A largely helical surface that mixes nonpolar side chains with carboxylates poses an awkward chemical problem. A binder gains by burying the nonpolar groups, but pays for every charge it strips of water without supplying a partner. Here that surface belonged to an HPt domain-containing protein from Roseobacteraceae, and the binder was a 122-residue nanobody.

Target sequence: MIHETQGLPGVDRIQTRFLDMLKDRQATIANLALGAWEGDTVEDINESLTQARGILHQIAATAGSISFDDLGATARACGLKIDDHLKGPDADLALCPGELVLYMDHFVQSCGALIEQHPQLVRV

Starting nanobody: QVQLQESGGGLVQAGGSLRLSCAASGTGFTINVMGWYRQAPGKEREFVATINTGGRTKYADSVKGRFTISRDNAKNTVYLQMNSLKPEDTAVYYCAVFVQLVGSPLPFRFYWGQGTQVTVSS

Co-folded model of the target and the binder:
């Protein structure tokens, strides 16, 4: 009888690919958060947030299937906060809420923590 | 690493003024955006003002005309001049910076100060 998860062939390869992609996605989300925070127009701010939400959705959809459940939950929470802003009354203001930037920062920090926990799986 | 030191908080009567400062220190970074946020008891942290390296500013509507953000790029220091203070301005004020890390594979980080109390009495 095979115990689930650790030691299975292919799971390590999928996790490695996910973490390699996560490095780029983390940096992209950090840049999008900066773009939203610095943005001068509704269009630039909301485009940055929409792009970040798309990346967060992809992470939330896949992380749990490869045992990165906590990251997936964090990505989902951050994405929902972006949705709340974009659907809310402040979406027409040229202003990114600082609370939303905190959620995005928390996710970026969670990515870093996960990558540091698996240095043998991440190519530099 | 980035370290942030806020100062300038305190107790002031309504109509008064305070000037907050936040100095960023450390090595291996450049600062892109500096700003101020605040949190009143029982409320969520809210945006007050930001300024980027080029001097572009943004303000929350509740503080426009009363608060002025400025920065000294040579000292990595951001200031918040708060005039015409109201009891509703009572909060812990947090310095925030978004930095670019030199030599890091993740080039950006968001850092928060520990906060400084501003209390406006009526």
């Amino acid at each position: 009888m095979i115990h689930e998860t650790q030691g299975l062939p292919g799971v390590d390869r999928i996790q490695t690919r996910f973490l390699d992609m996560l490095k780029d996605r983390q940096a992209t989300i950090a840049n999008l958060a900066l773009g939203a925070w610095e943005g001068d127009t509704v269009e630039d701010i909301n485009e940055s947030l929409t792009q970040a939400r798309g990346i967060l959705h992809q992470i939330a959809a896949t992380a749990g299937s490869i045992s990165f459940d906590d990251l997936g939950a964090t990505a989902r929470a951050c994405g929902l906060k972006i949705d709340d802003h974009l659907k809310g009354p402040d979406a027409d203001l040229a202003l990114c809420p600082g609370e939303l930037v905190l959620y995005m920062d928390h996710f970026v920090q969670s990515c870093g923590a996960l990558i540091e926990q698996h240095p043998q799986l991440v190519r530099v | 690493q980035v370290q942030l030191q806020e100062s300038g908080g305190g107790l002031v009567q309504a109509g008064g003024s305070l000037r907050l400062s936040c100095a960023a220190s450390g090595t291996g970074f450049t600062i892109n955006v500096m700003g101020w946020y605040r949190q009143a008891p029982g409320k969520e942290r809210e945006f007050v003002a930001t300024i980027n390296t080029g001097g572009r500013t943004k303000y929350a509507d509740s503080v426009k005309g009363r608060f002025t953000i400025s920065r000294d790029n040579a000292k990595n220091t951001v200031y918040l001049q708060m005039n015409s203070l109201k009891p509703e301005d009572t909060a812990v004020y947090y310095c925030a910076v978004f930095v670019q890390l030199v030599g890091s594979p993740l080039p950006f980080r968001f850092y928060w100060g520990q906060g400084t109390q501003v209390t406006v009495s009526s």

All structures and outcomes were computed, and none came from experiment. A script made each variant from the template, meaning the best design so far. Numbering is sequential along each chain, and CDR1, CDR2 and CDR3 are the nanobody's variable loops.

## Variant 1: F110Y

F110Y added a hydroxyl to Phe110 in CDR3. The starting design had no reliable placement on the target, so none of its residues had known partners. The F110Y form was predicted to perform worse than the template. It could not be placed either, leaving the loss unexplained.

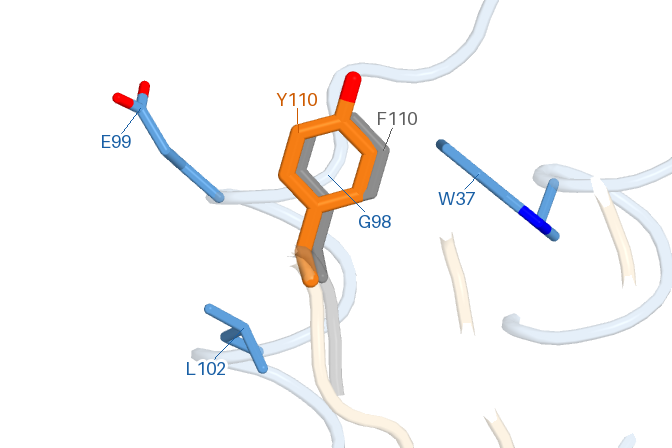
F110Y with the old binder laid onto the new pose, showing the old side chain in gray, the new one in orange, and target Trp37, Gly98, Glu99 and Leu102 in blue. Only one of the repeated predictions is pictured each time, with dashes for its possible hydrogen bonds; only those that persist from model to model count as bonds in the text.

## Variant 2: V33Y/L106R

Val33 in CDR1 became aromatic and Leu106 in CDR3 became positively charged. The sequence containing V33Y/L106R was computed to bind more loosely. No dependable interface emerged to implicate either mutation.

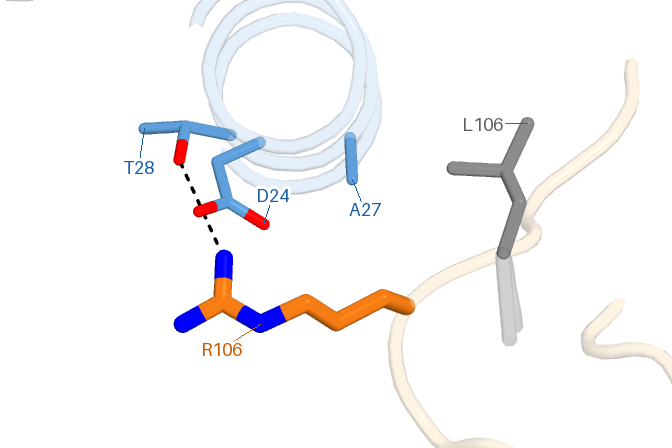
L106R near target Asp24, Ala27 and Thr28, with the old binder laid onto the new pose.

## Variant 3: N52R/R109I

This pair put a positive charge in place of Asn52 in CDR2 and removed that of Arg109 in CDR3. By the model's reckoning, the variant was a weaker binder than the template. Its contacts remained uncertain.

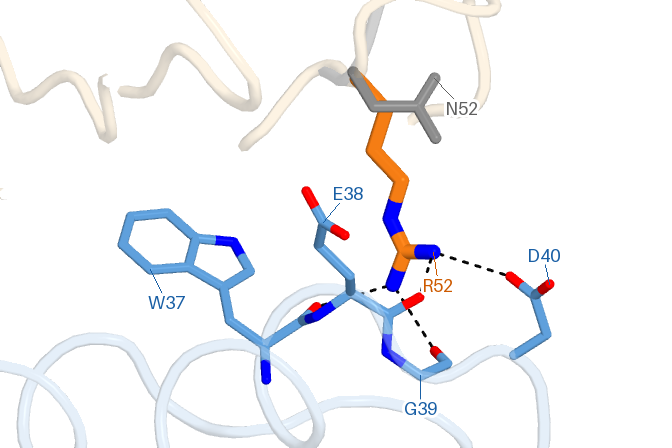
N52R near target Trp37, Glu38 and Asp40, with the old binder superimposed on the new pose.

## Variant 4: P107G/R109E

In CDR3, rigid Pro107 became glycine and the charge of Arg109 was reversed. The predicted consequence was poorer binding. A looser loop or repulsion from the acidic target might have contributed, but no trustworthy structure supported either idea.

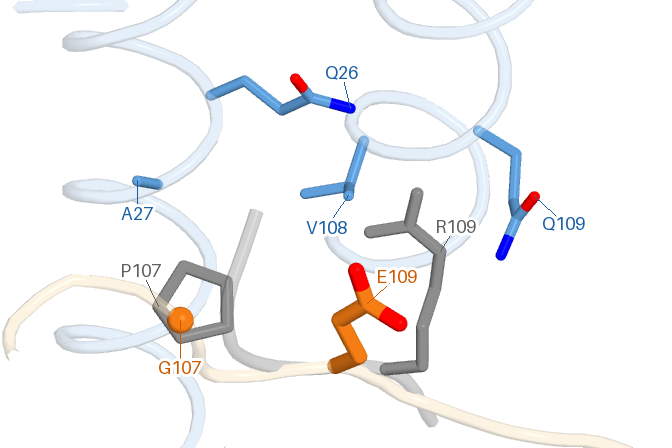
P107G/R109E with target Gln26, Ala27, Val108 and Gln109.

## Variant 5: F98G/P107Y

CDR3 lost the aromatic ring of Phe98 and gained one in place of Pro107. With these mutations, the template was roughly matched as a predicted binder, and it was retained. A tie between two designs with uncertain poses said little about either position.

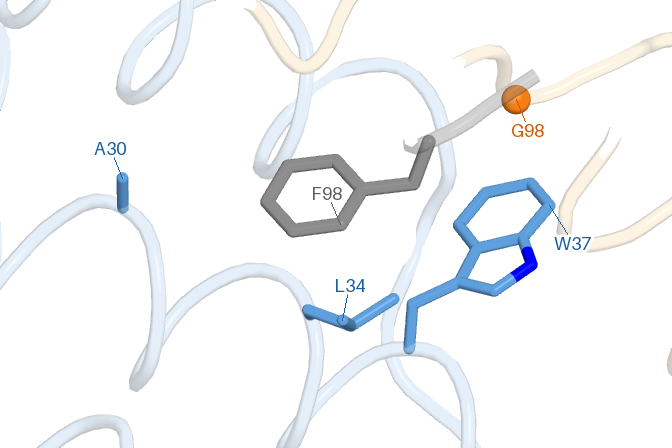
F98G with target Ala30, Leu34 and Trp37.

## Variant 6: P107E/F110R

Opposite charges replaced the nonpolar Pro107 and Phe110 in CDR3. The calculation marked this as probably a worse binder. It offered no reliable contacts to explain why.

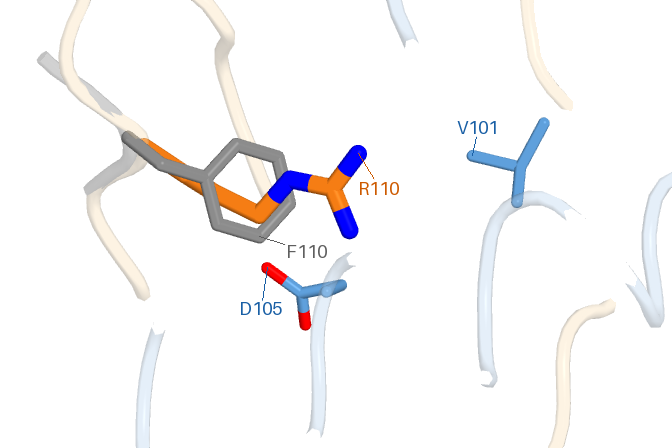
F110R near target Val101 and Asp105, with the old binder laid onto the new pose.

## Variant 7: L106Y/F108L

In CDR3, Leu106 became aromatic while Phe108 became aliphatic. The L106Y/F108L form was modelled to perform on a par with the template. Its placement stayed unresolved, and the pair was not adopted.

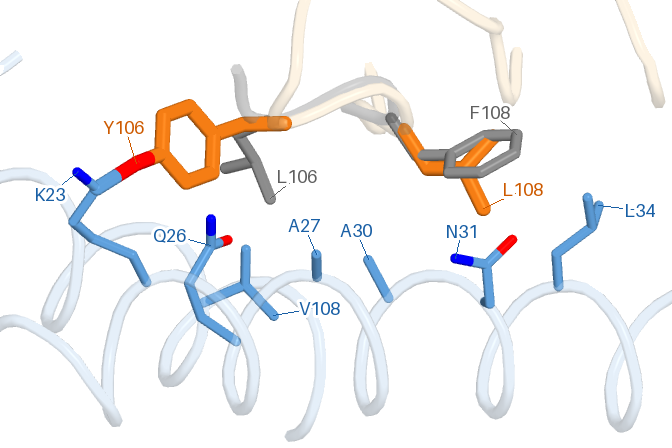
L106Y/F108L with target residues including Gln26, Ala30, Asn31 and Val108.

## Variant 8: T50Y/V97S

Thr50 in CDR2 grew into a tyrosine, and Val97 in CDR3 shrank to a polar serine. This sequence was predicted to bind about as tightly as before. It settled into no clear pose, and the template stood.

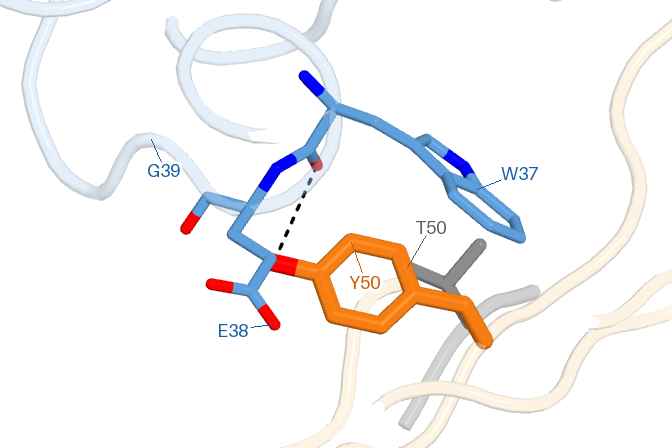
T50Y with target Trp37, Glu38 and Gly39.

## Variant 9: F110W

The binder's Phe110 was enlarged to tryptophan. The model judged this variant a weaker binder than the template. The extra aromatic surface brought no well-defined interface.

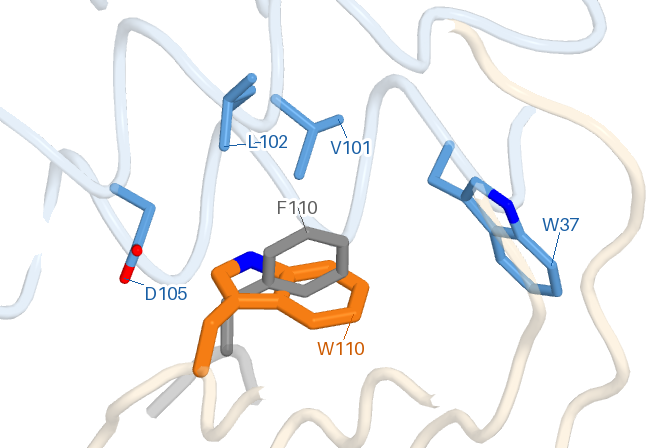
F110W with target Trp37, Val101, Leu102 and Asp105.

## Variant 10: G35E/R109G

Gly35 in CDR1 gained an acidic side chain and Arg109 in CDR3 lost its basic one. Predicted binding worsened. A more negative binder might suit an acidic target poorly, although there were no dependable contacts to confirm this.

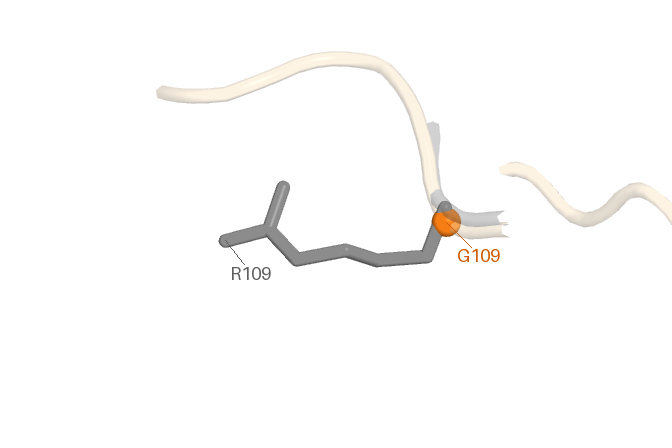
R109G with the old binder laid onto the new pose and no target residue close enough to draw.

## Variant 11: F110R

Arginine replaced the binder's Phe110, this time alone. The template remained the better predicted binder. The mutation was thus unfavorable even without P107E, though the uncertain pose revealed no cause.

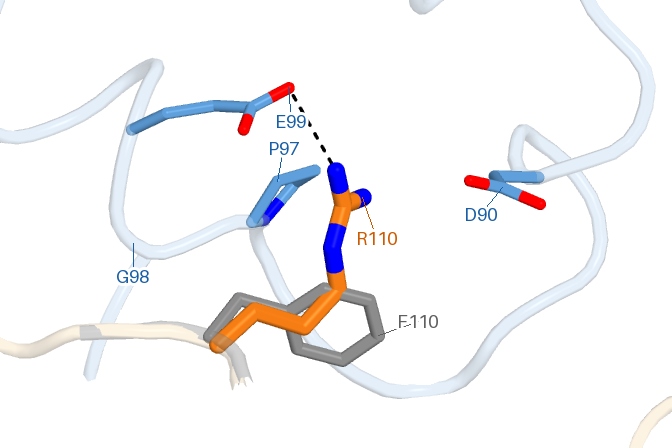
F110R near target Asp90, Pro97, Gly98 and Glu99, with the old binder superimposed on the new pose.

## Variant 12: N32L/F108L

Leucine replaced both Asn32 in CDR1 and Phe108 in CDR3, neither of which had known partners. The computed verdict was a far better binder, and N32L/F108L became the template.

The nanobody now took up a well-defined position. Its Leu108 rested against target Ala30 and Asn31, while its Leu32 only grazed target Leu34. Leucine may have fitted that helix more closely than a broad phenyl ring could. However, F108L had brought no gain alongside L106Y, and N32L was never tried alone, so the credit belonged to the pair.

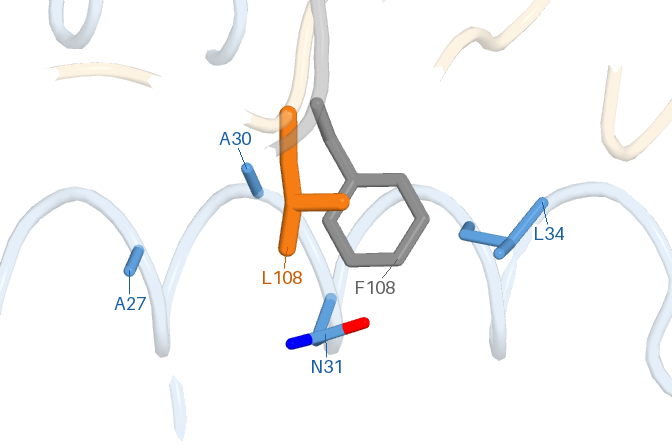
F108L with target Ala27, Ala30, Asn31 and Leu34.

## Variant 13: F110Y

F110Y was applied to the new template, in which the binder's Phe110 lay against target Trp37, Val101 and Asp105. This form was predicted to perform far worse than the template. The defined pose disappeared. Since only a hydroxyl had been added, the site probably lacked either room for it or a partner to offset its burial.

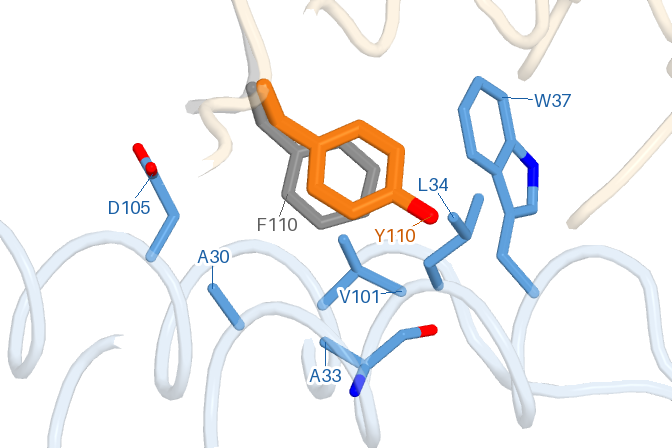
F110Y laid onto the earlier design's pose, with target residues including Ala33, Trp37, Val101 and Asp105.

## Variant 14: G35L/T50R

Larger residues replaced the binder's Gly35, which just brushed target Trp37, and Thr50, which sat against it. The sequence containing G35L/T50R was computed to bind far more loosely. It could no longer be placed reliably. Either mutation might have crowded the target's indole ring, and the arginine also brought a charge that would be costly to bury.

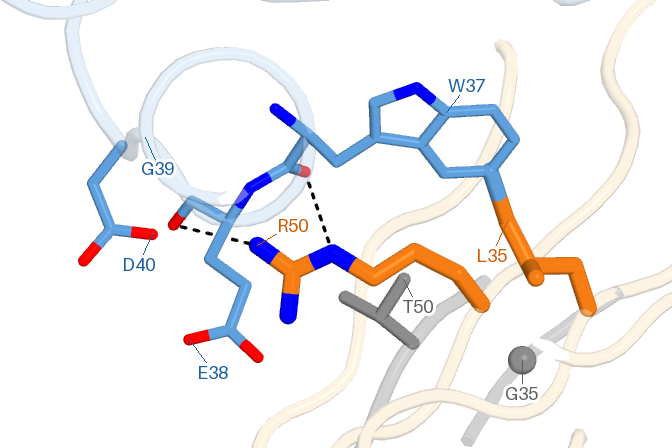
G35L/T50R with target Trp37, Glu38, Gly39 and Asp40.

## Variant 15: F110I

Isoleucine replaced the binder's Phe110, removing the ring that met target Trp37, Val101 and Asp105. By the model's reckoning, this was a far weaker binder than the template.

Ile110 still reached the same residues, but elsewhere the binder's Arg45 lost its packing against target Glu99. A shorter, branched side chain presumably filled the space less well than a flat ring and may have shifted the binder. Keeping the same neighbors did not guarantee the same fit.

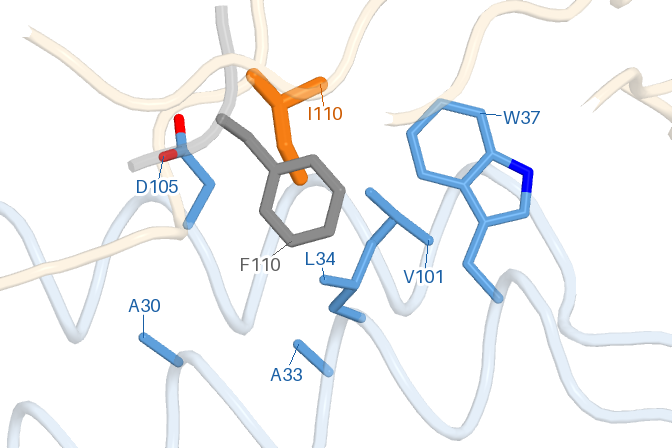
F110I with target residues including Leu34, Trp37, Val101 and Asp105.

## Variant 16: Q100E/V102R

Opposite charges replaced Gln100 and Val102 in CDR3, neither of which touched the target consistently. Predicted binding improved, and both mutations joined the template.

The new residues made no persistent target contact either, so direct interactions did not explain the gain. They may have favored a useful loop shape, but that remained conjecture.

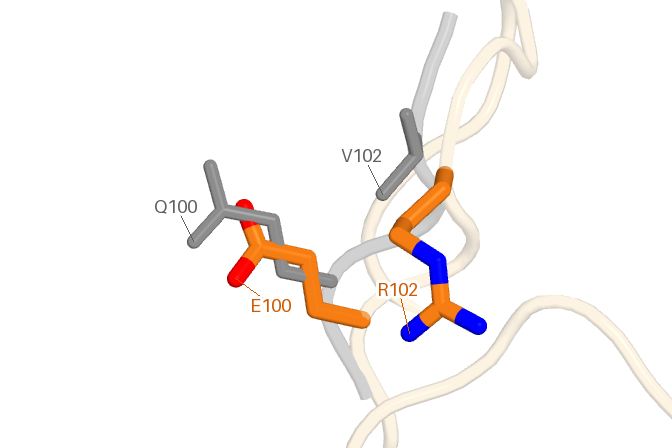
Q100E/V102R, with no target residue near enough to draw.

## Variant 17: L108I/F110W

Isoleucine replaced the binder's Leu108, which lay on target Ala30 and Asn31, and tryptophan replaced its Phe110. In this template, Phe110 contacted target Trp37, Val101, Leu102 and Asp105, and its backbone hydrogen-bonded to that aspartate. The template remained by far the better predicted binder.

The variant had no dependable pose. An oversized indole was a plausible cause, consistent with the earlier F110W result, but the altered branching at binder position 108 could also have contributed.

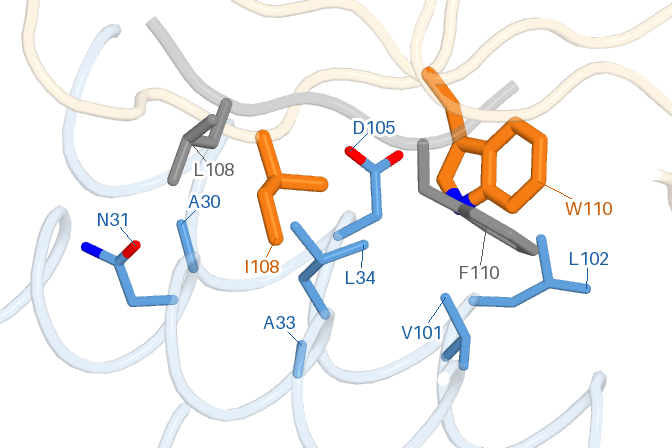
L108I/F110W with target residues including Ala30, Asn31, Val101, Leu102 and Asp105.

## Variant 18: L106I

L106I moved the branch point of the binder's Leu106, which nestled against target Gln26, Val108 and Gly112. The calculation marked this as probably a better binder, and it became the template.

Ile106 kept the same partners, while a salt bridge between binder Arg45 and target Glu99 was lost. The contacts therefore did not account for the gain. Branching nearer the backbone may have improved the fit or stiffened the loop.

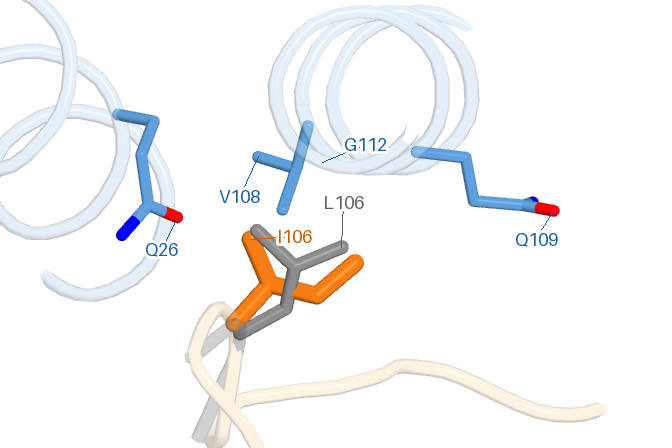
L106I with target Gln26, Val108, Gln109 and Gly112.

## The resulting design

The best design was variant 18, which carried N32L/Q100E/V102R/L106I/F108L. It had a confidently modelled interface and was predicted to bind far better than the starting nanobody.

Final sequence: QVQLQESGGGLVQAGGSLRLSCAASGTGFTILVMGWYRQAPGKEREFVATINTGGRTKYADSVKGRFTISRDNAKNTVYLQMNSLKPEDTAVYYCAVFVELRGSPIPLRFYWGQGTQVTVSS

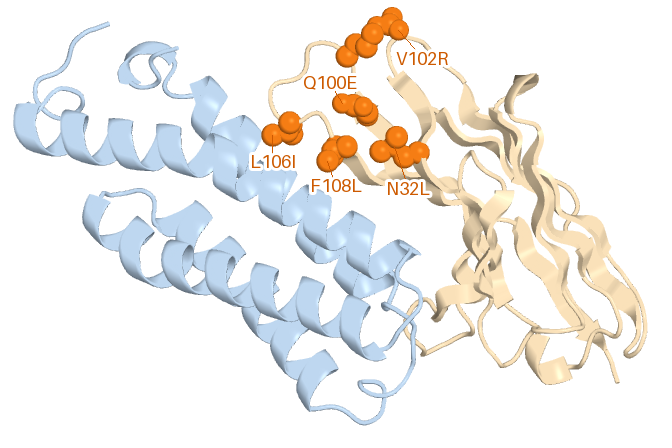
The whole final complex, with the target in pale blue, the binder in pale orange and the side chains that differ from the start as orange spheres.

## What the predictions favored

The modelled interface centered on target Trp37, surrounded by the binder's Val33, Tyr37, Thr50, Ala96, Phe98 and Phe110, with Tyr37 also hydrogen-bonding to it. The binder's Leu108 and Ile106 extended the packing across the helices. From its framework, Phe47 covered target Leu95, and Trp112 covered target Gly98 and Leu102.

Polar partners complemented this packing. Binder Arg56 formed salt bridges with target Glu38 and Asp40, and binder Arg109 with target Asp105. Binder Lys58 hydrogen-bonded to the target backbone at Trp37, Gly39 and Ala94, and the backbone of binder Pro105 to target Gln26. None of these was mutated alone, although every variant that replaced Arg109 fared worse.

The predictions most clearly favored phenylalanine at binder position 110, where tyrosine, tryptophan, isoleucine and arginine were all inferior. They also favored isoleucine over leucine at 106, leucines at 32 and 108 as a pair, and Glu100 with Arg102 for reasons the contacts left open. They argued against enlarging binder positions 35 and 50 together. Overall, they favored a binder that left room for the target's tryptophan, enclosed it in closely fitting, mostly nonpolar side chains, and met the nearby carboxylates with arginines.